Side-chain edits in a minibinder directed at the protease Prp

The target is the ribosomal processing cysteine protease Prp of Facklamia hominis.

Target sequence: MIRIQIGLSSDQKQVRFIELKGHAEMADPGLDIVCAAVSSQIISLENSLDQLLSLETEVEIDDVHGGYLKLTIPHLDIKNRDHDIQLLCQHVILALTVTQESYPEYIQIKQVIA

Starting minibinder: SRARLERRALILFWALRSAVPPGSEDGRLIREAHFYFGQDRFPEAKEPLRRALPRLEKANTPASRILTPRVKSLLAIIDRIES

Predicted starting complex, target first:
């Protein structure tokens, strides 16, 4: 199972990070599909923030054990770009939610206060 | 930019390592590639991926058909980082 945590600001209006945990112990085609979908959605967010808004994100992985990725959206106090940043983040959250609805045994999404 | 290519490669390594069992031969090869990539040892990172690719192509399972284009994309990204 892939467990996703969406890190929110205290007022719950800003996405601060998306954290992905989990890996296969055995081969599972449903997990292959979910990992492909989730990685494409995360790449789309990272690429859109970089190319459309000139915002560099940070990616952390566990290169020893695997099965861990954290995408951190840096929060600059630039109010006129904050709307667009959060719109792109909410777009990806909706895409991940649709993936969870299609594959409920493979992916679980939880929102947490950062 | 090189930083963007590196971030994309890391996301693809996450996807591969999350989907492929770590105890499998392909899991070992992907882990080896990821180790060298993290050290900026790009030729050494490509070698285990090149060894995994024919194994995936020969297996021709639903899983290997999903993984094969991801490994090919990762090789292409590493080539671009080197250039």
């Amino acid at each position: 199972m892939i467990r996703i945590q969406i890190g929110l600001s205290s007022d719950q209006k800003q996405v601060r990070f998306i954290e992905l945990k989990g890996h296969a112990e055995m081969a599972d085609p449903g997990l292959d599909i979910v990992c492909a979908a989730v990685s494409s959605q995360i790449i789309s967010l990272e690429n859109s923030l970089d190319q459309l808004l000139s915002l560099e994100t940070e990616v952390e992985i566990d290169d020893v054990h695997g099965g861990y990725l954290k995408l951190t959206i840096p929060h600059l106090d630039i109010k006129n770009r904050d709307h667009d940043i959060q719109l792109l983040c909410q777009h990806v959250i909706l895409a991940l939610t649709v993936t969870q609805e299609s594959y409920p045994e493979y992916i679980q999404i939880k929102q947490v206060i950062a | 930019s090189r930083a963007r290519l590196e971030r994309r490669a890391l996301i693809l390594f996450w996807a591969l390592r999350s989907a492929v069992p770590p105890g499998s031969e392909d899991g070992r090869l992907i882990r080896e590639a990821h180790f060298y990539f993290g050290q900026d040892r790009f030729p050494e990172a490509k070698e285990p991926l090149r060894r995994a690719l024919p194994r995936l192509e020969k297996a021709n399972t639903p899983a290997s058909r999903i993984l094969t284009p991801r490994v090919k994309s990762l090789l292409a990204i590493i080539d671009r980082i080197e250039s």

All structures and changes in binding described here are computed, not measured in the laboratory.

The p.Pro22Leu/p.Ile66Phe variant is predicted to associate with the target less readily than the reference, the best design so far, which here is the starting sequence. Binder residue 22 only grazes the target before and after. Where Ile66 lies against the target's Asp32 and Ile33, the larger Phe66 meets Ala36, and the binder's Ile11 gains target Glu46 but loses Ser39 and Ile42. The interface may have shifted, but neither edit can be blamed alone.

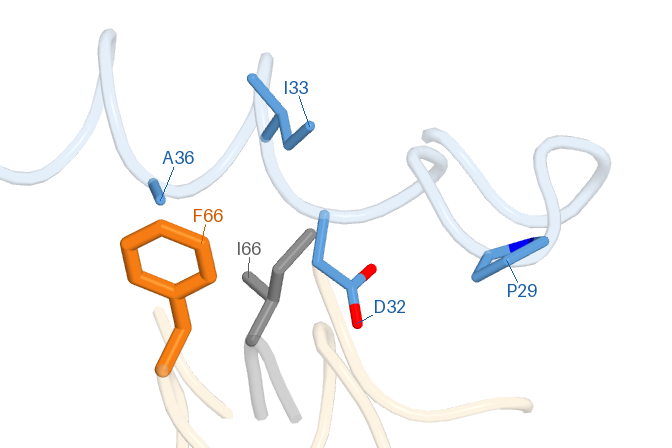
The p.Ile66Phe edit near target Asp32, Ile33 and Ala36, with the old side chain gray, the new one orange and target residues blue. Only one of the repeated predictions is pictured each time, with dashes for its possible hydrogen bonds; the text counts only contacts that most of the models share.

Following p.Gly38Arg, the binder is expected to bind more strongly. Gly38, in its second helix, makes no lasting contact, whereas arginine reaches Asp63 in a target loop and forms a salt bridge. The binder's His34 gains a hydrogen bond to the same aspartate, although Arg70 loses one to target Ser39. Pairing this acidic residue plausibly explains the gain, and the variant becomes the reference.

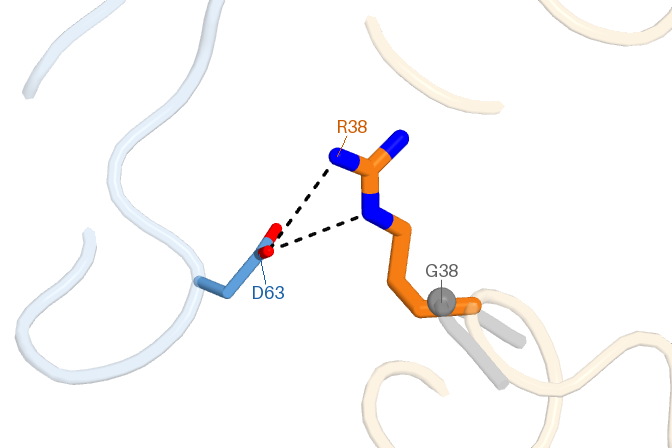
The p.Gly38Arg edit beside target Asp63.

The binder with p.Arg8Tyr/p.Pro62Tyr falls far short of the reference in predicted binding. Before the edits, Arg8 rests on the target's Ile43 and hydrogen-bonds to Asn47, while Pro62 meets target Pro29. The variant cannot be placed reliably on the target, so its contacts are unknown. Either bulky ring might be responsible, and both are discarded.

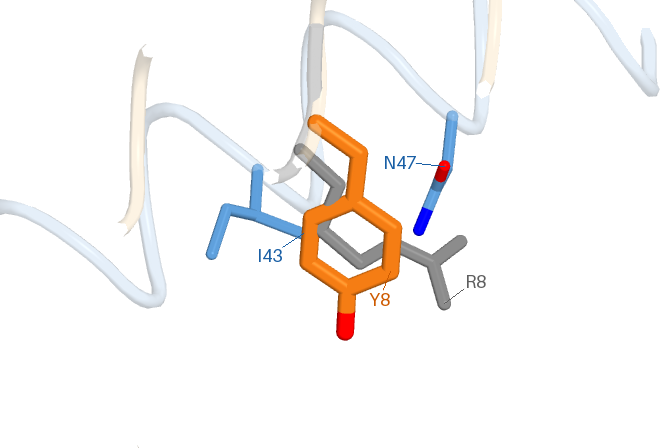
The p.Arg8Tyr edit near target Ile43 and Asn47.

The pair p.Trp14Ile/p.Ile66Tyr gives a far worse predicted binder, again with no dependable binding arrangement. In the reference, Trp14 of the first helix nestles among target residues including Leu20, Ser39, Tyr68 and Leu69, and Ile66 adjoins target Asp32 and Ile33. Isoleucine probably cannot fill the space of the broad indole ring, but the tyrosine at position 66 may also contribute.

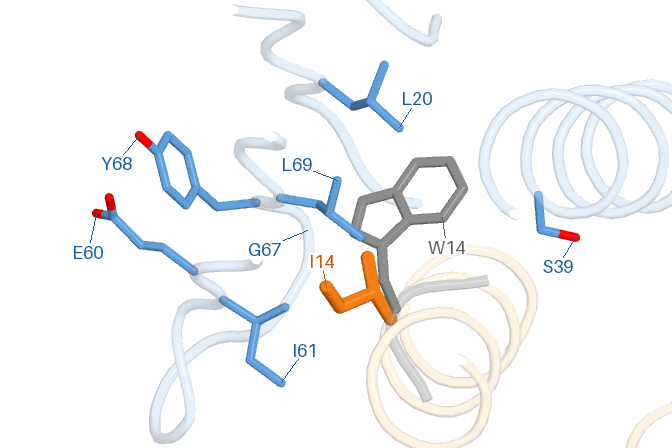
The p.Trp14Ile edit, overlaid on the earlier design's pose, among target Leu20, Ser39, Tyr68 and Leu69.

When p.Ala19Gln is introduced into the reference, predicted binding improves. Ala19, in the first helix, touches the target's Asp32 and Cys35; glutamine keeps Asp32 and meets Ala36 in place of Cys35. The binder's Trp14 gains target Ile42 and its Pro21 gains Ala24, while some contacts earlier in the helix disappear. The longer side chain may seat this end of the helix better, although the contacts give no single explanation. The edit is carried forward.

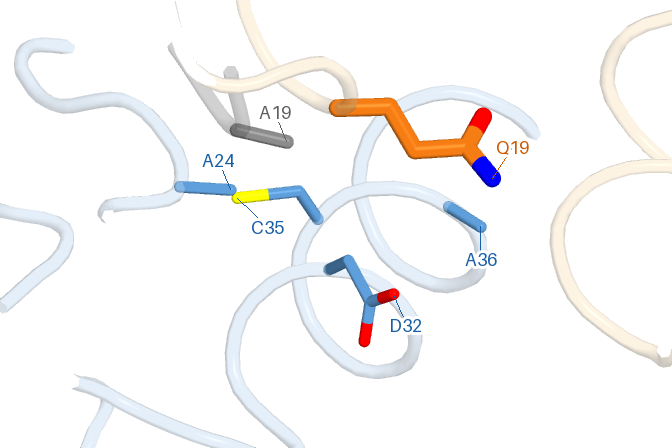
The p.Ala19Gln edit with target Asp32, Cys35 and Ala36.

The p.Arg8Lys/p.Ser18Met variant is predicted to associate more readily than the reference. Arg8 by now forms a salt bridge with the target's Asp50; lysine preserves it, adds another to Glu46 and hydrogen-bonds to Asn47. Met18 retains the backbone hydrogen bond that serine makes with target Ala24 and adds nonpolar contact with Ile2, Cys35 and Val38. Better charge pairing and greater hydrophobic burial are both plausible causes, and they cannot be separated. Both edits enter the reference.

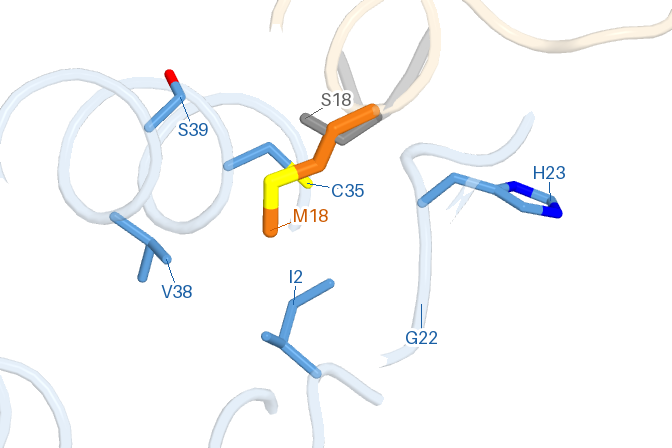
The p.Ser18Met edit among target Ile2, Cys35 and Val38.

Following p.Arg17His, the modelled binding is weaker. The binder's Arg17 hydrogen-bonds to the backbone of the target loop at Asp63 and Val64, whereas histidine merely rests against target Gly66. The shorter ring presumably lacks the reach of arginine, whose guanidinium group is well suited to donating hydrogen bonds to backbone carbonyls. Arginine stays.

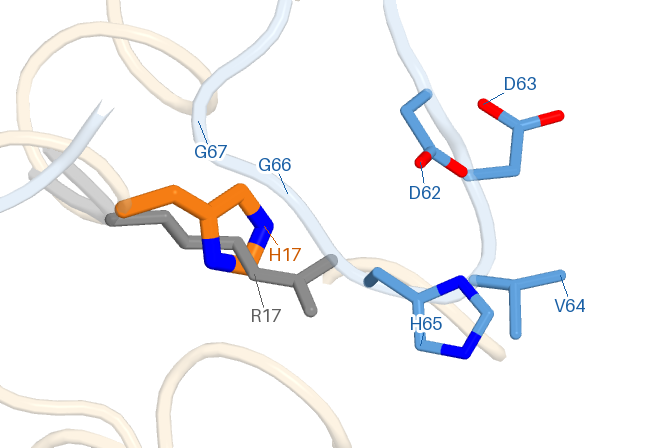
The p.Arg17His edit beside target Asp63, Val64 and Gly66.

The binder with p.Leu12Tyr roughly matches the reference in predicted binding. Leucine and tyrosine alike only brush the target's Ile43, suggesting that this position lies at the margin of the interface, where a larger ring finds little to cover. The edit is not retained.

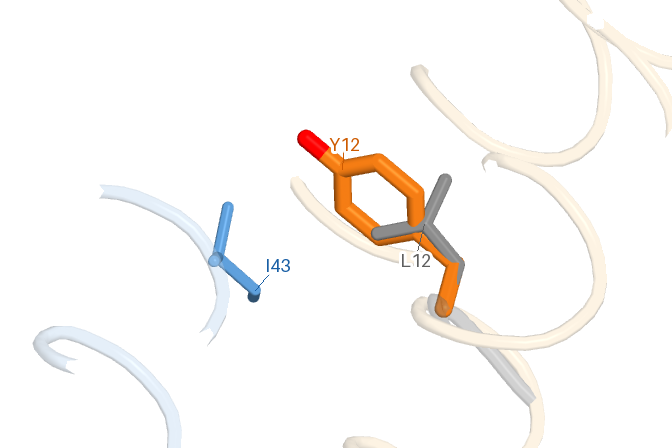
The p.Leu12Tyr edit near target Ile43.

The edit p.His34Leu brings no appreciable change in expected binding. Leucine preserves histidine's contact with the target's Ile61 and Asp63 but cannot hydrogen-bond to the aspartate. That bond may be dispensable, or its loss may be offset by new bonds from the binder's Arg7 and Arg17 to the target backbone at Thr57 and Asp62, respectively. The reference keeps His34.

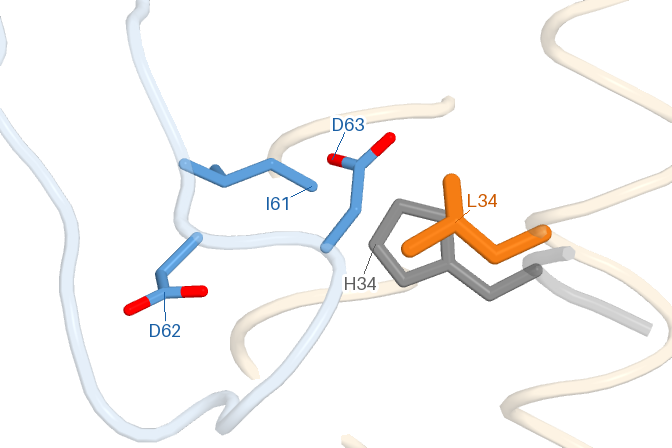
The p.His34Leu edit against target Ile61 and Asp63.

When p.Arg4Lys is introduced, computed binding is essentially unchanged. Near the start of the first helix, either side chain lies against the target's Asp50 and forms a salt bridge with it. The two positive groups appear interchangeable here, and the reference stands.

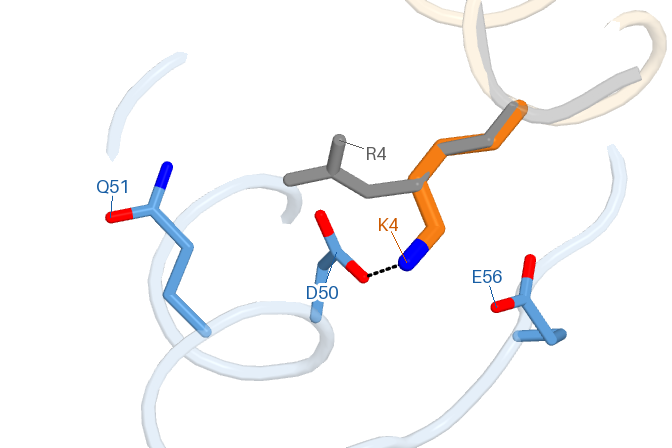
The p.Arg4Lys edit beside target Asp50.

The p.Pro21His variant is predicted to associate about as readily as the reference. Pro21, in the loop after the binder's first helix, leans on the target's Glu25 and Met26. Histidine extends this contact to Ala24 and hydrogen-bonds to the target backbone along that stretch. These bonds bring no evident benefit, perhaps because they only replace bonds to water, and the edit is set aside.

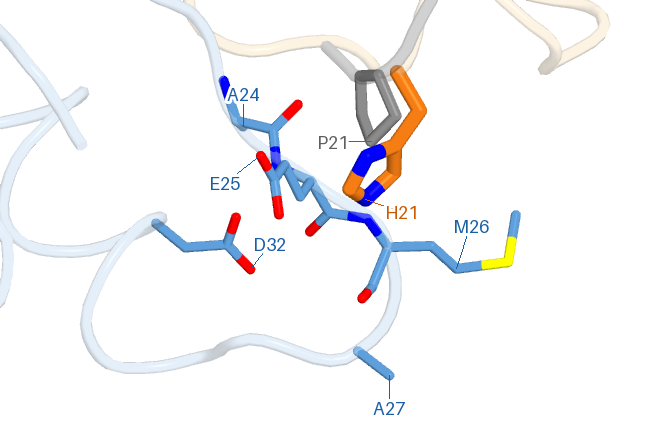
The p.Pro21His edit along target Ala24, Glu25 and Met26.

Following p.Arg7Val, the binder is expected to bind about as strongly as before. Valine remains against the target's Glu46 and Val59 but gives up arginine's salt bridges to Glu46, Asp50 and Glu56. The binder's Arg4 picks up target Ser54 and Glu56, which may compensate, and nearby Lys8 still offers a positive charge. Arg7 thus seems less important than its contacts imply, though it stays in the reference.

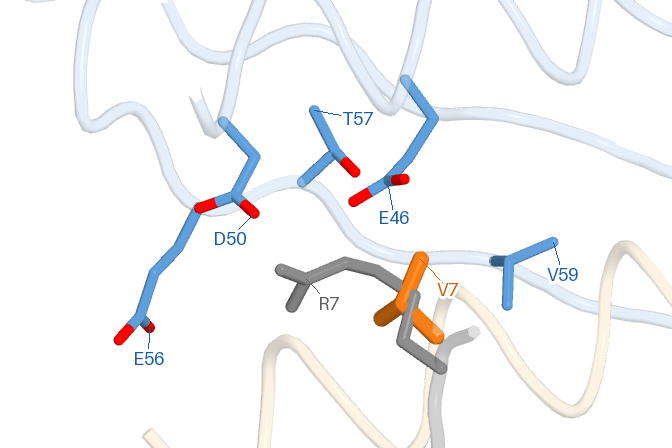
The p.Arg7Val edit near target Glu46, Asp50, Glu56 and Val59.

The binder with p.Arg17His/p.Ile77Thr underperforms the reference in predicted binding. His17 again trades the backbone bonds to target Asp63 and Val64 for contact with Gly66, and the binder's His34 loses its hydrogen bond to Asp63. Position 77, in the fourth helix, has no persistent target contact with either side chain. Because p.Arg17His is unfavorable alone, it is the likelier cause. Neither edit is kept.

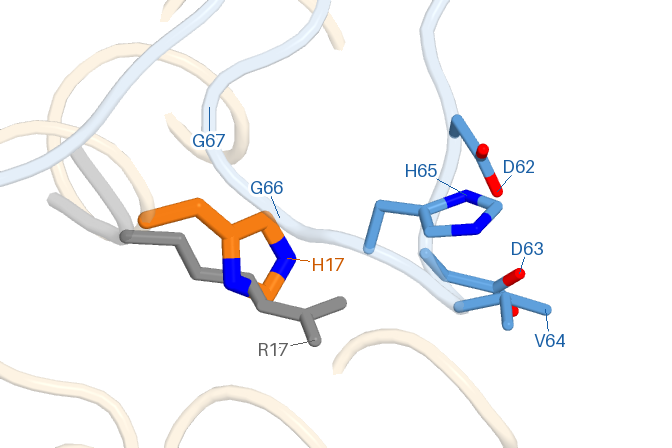
The p.Arg17His edit of this pair, with target Asp63, Val64 and Gly66.

The edit p.Ile66Val leaves predicted binding much the same. In the current reference, Ile66 of the fourth helix only skims the target's Ala36, and the shorter valine has no regular partner. There is apparently little contact to lose, and isoleucine remains.

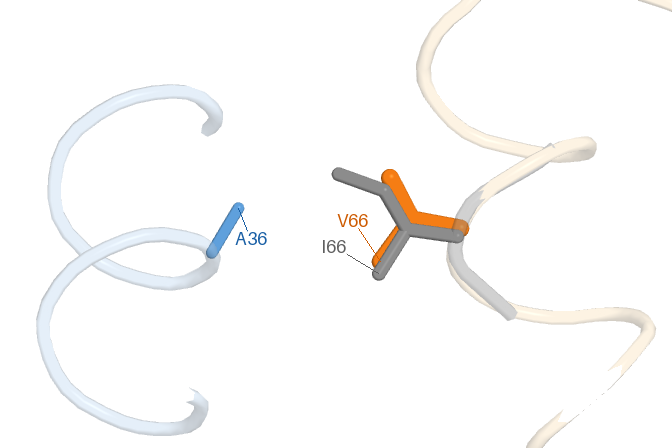
The p.Ile66Val edit near target Ala36.

When p.Arg17His/p.Glu57Arg is introduced, modelled binding weakens. Binder residue 57, in the third helix, has no sustained contact with the target whichever charge it carries. His17 once more lies on target Gly66 without arginine's bonds to Asp63 and Val64. The charge reversal does not rescue the likely cost of that loss, and the variant is dropped.

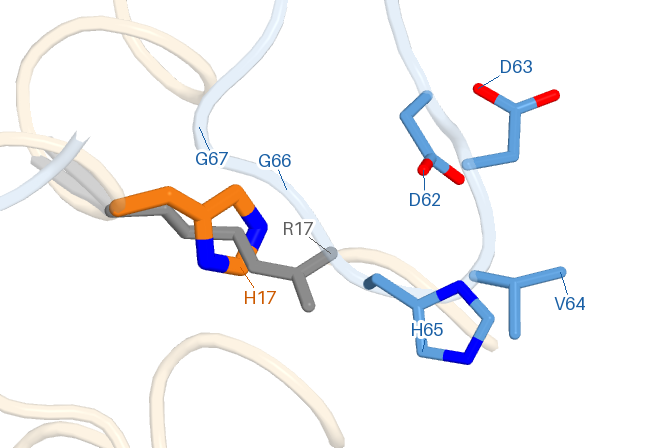
The p.Arg17His edit of this pair, facing the target loop from Asp62 to Gly67.

The p.Pro21Phe variant is predicted to associate about as readily as the reference. Phenylalanine meets the same target residues as proline, Glu25 and Met26. Together with the histidine result, this suggests a tolerant loop position where extra bulk earns little, and proline is retained.

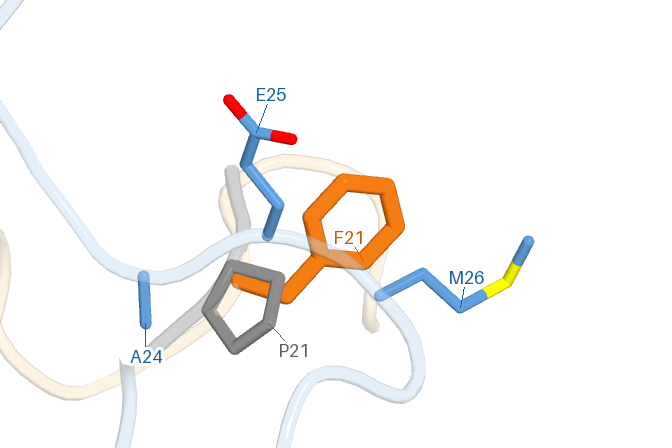
The p.Pro21Phe edit beside target Glu25 and Met26.

The best design overall carries p.Arg8Lys/p.Ser18Met/p.Ala19Gln/p.Gly38Arg. It is predicted to bind far better than the starting design, with a confidently modelled interface.

Final minibinder: SRARLERKALILFWALRMQVPPGSEDGRLIREAHFYFRQDRFPEAKEPLRRALPRLEKANTPASRILTPRVKSLLAIIDRIES

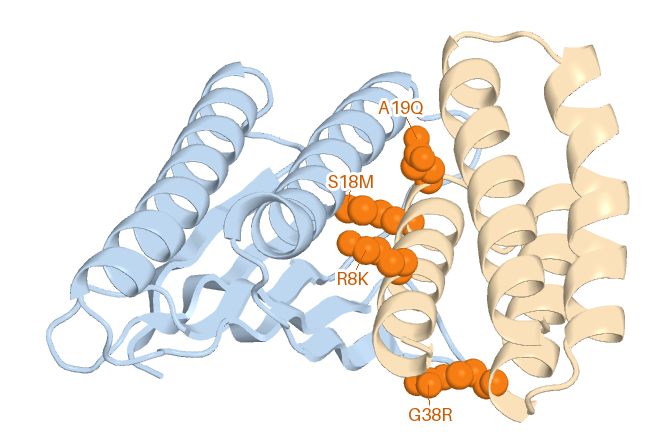
The final complex, with the target pale blue, the binder pale orange and the side chains that differ from the start as orange spheres.

The predictions favor a binder whose first helix presents a nonpolar center flanked by positive charge. The center comprises Leu10 and Ile11 against target Ile61, Ile43 and Val59, the large aromatic Trp14 against Leu20, Ile42, Tyr68 and Leu69, and the flexible Met18 against Ile2, Cys35 and Val38. Glutamine is preferred to alanine at the adjoining position 19. Support for Trp14 and Met18 comes from their contacts and from paired edits, while positions 10 and 11 are untested.

On one flank, the target's Glu46 and Asp50 are met by basic residues at binder positions 4, 7 and 8, although position 4 accepts lysine and position 7 even valine. On the other, the target loop around Asp63 gives the clearest preferences: arginine at binder position 38 for a salt bridge, and arginine at position 17 for backbone hydrogen bonds. The substitutions tried at binder positions 12, 21 and 34 make little predicted difference. The predictions argue against histidine at position 17 and, less certainly because the edits are paired, against shrinking Trp14, putting leucine at position 22 or placing aromatic rings at positions 8, 62 and 66.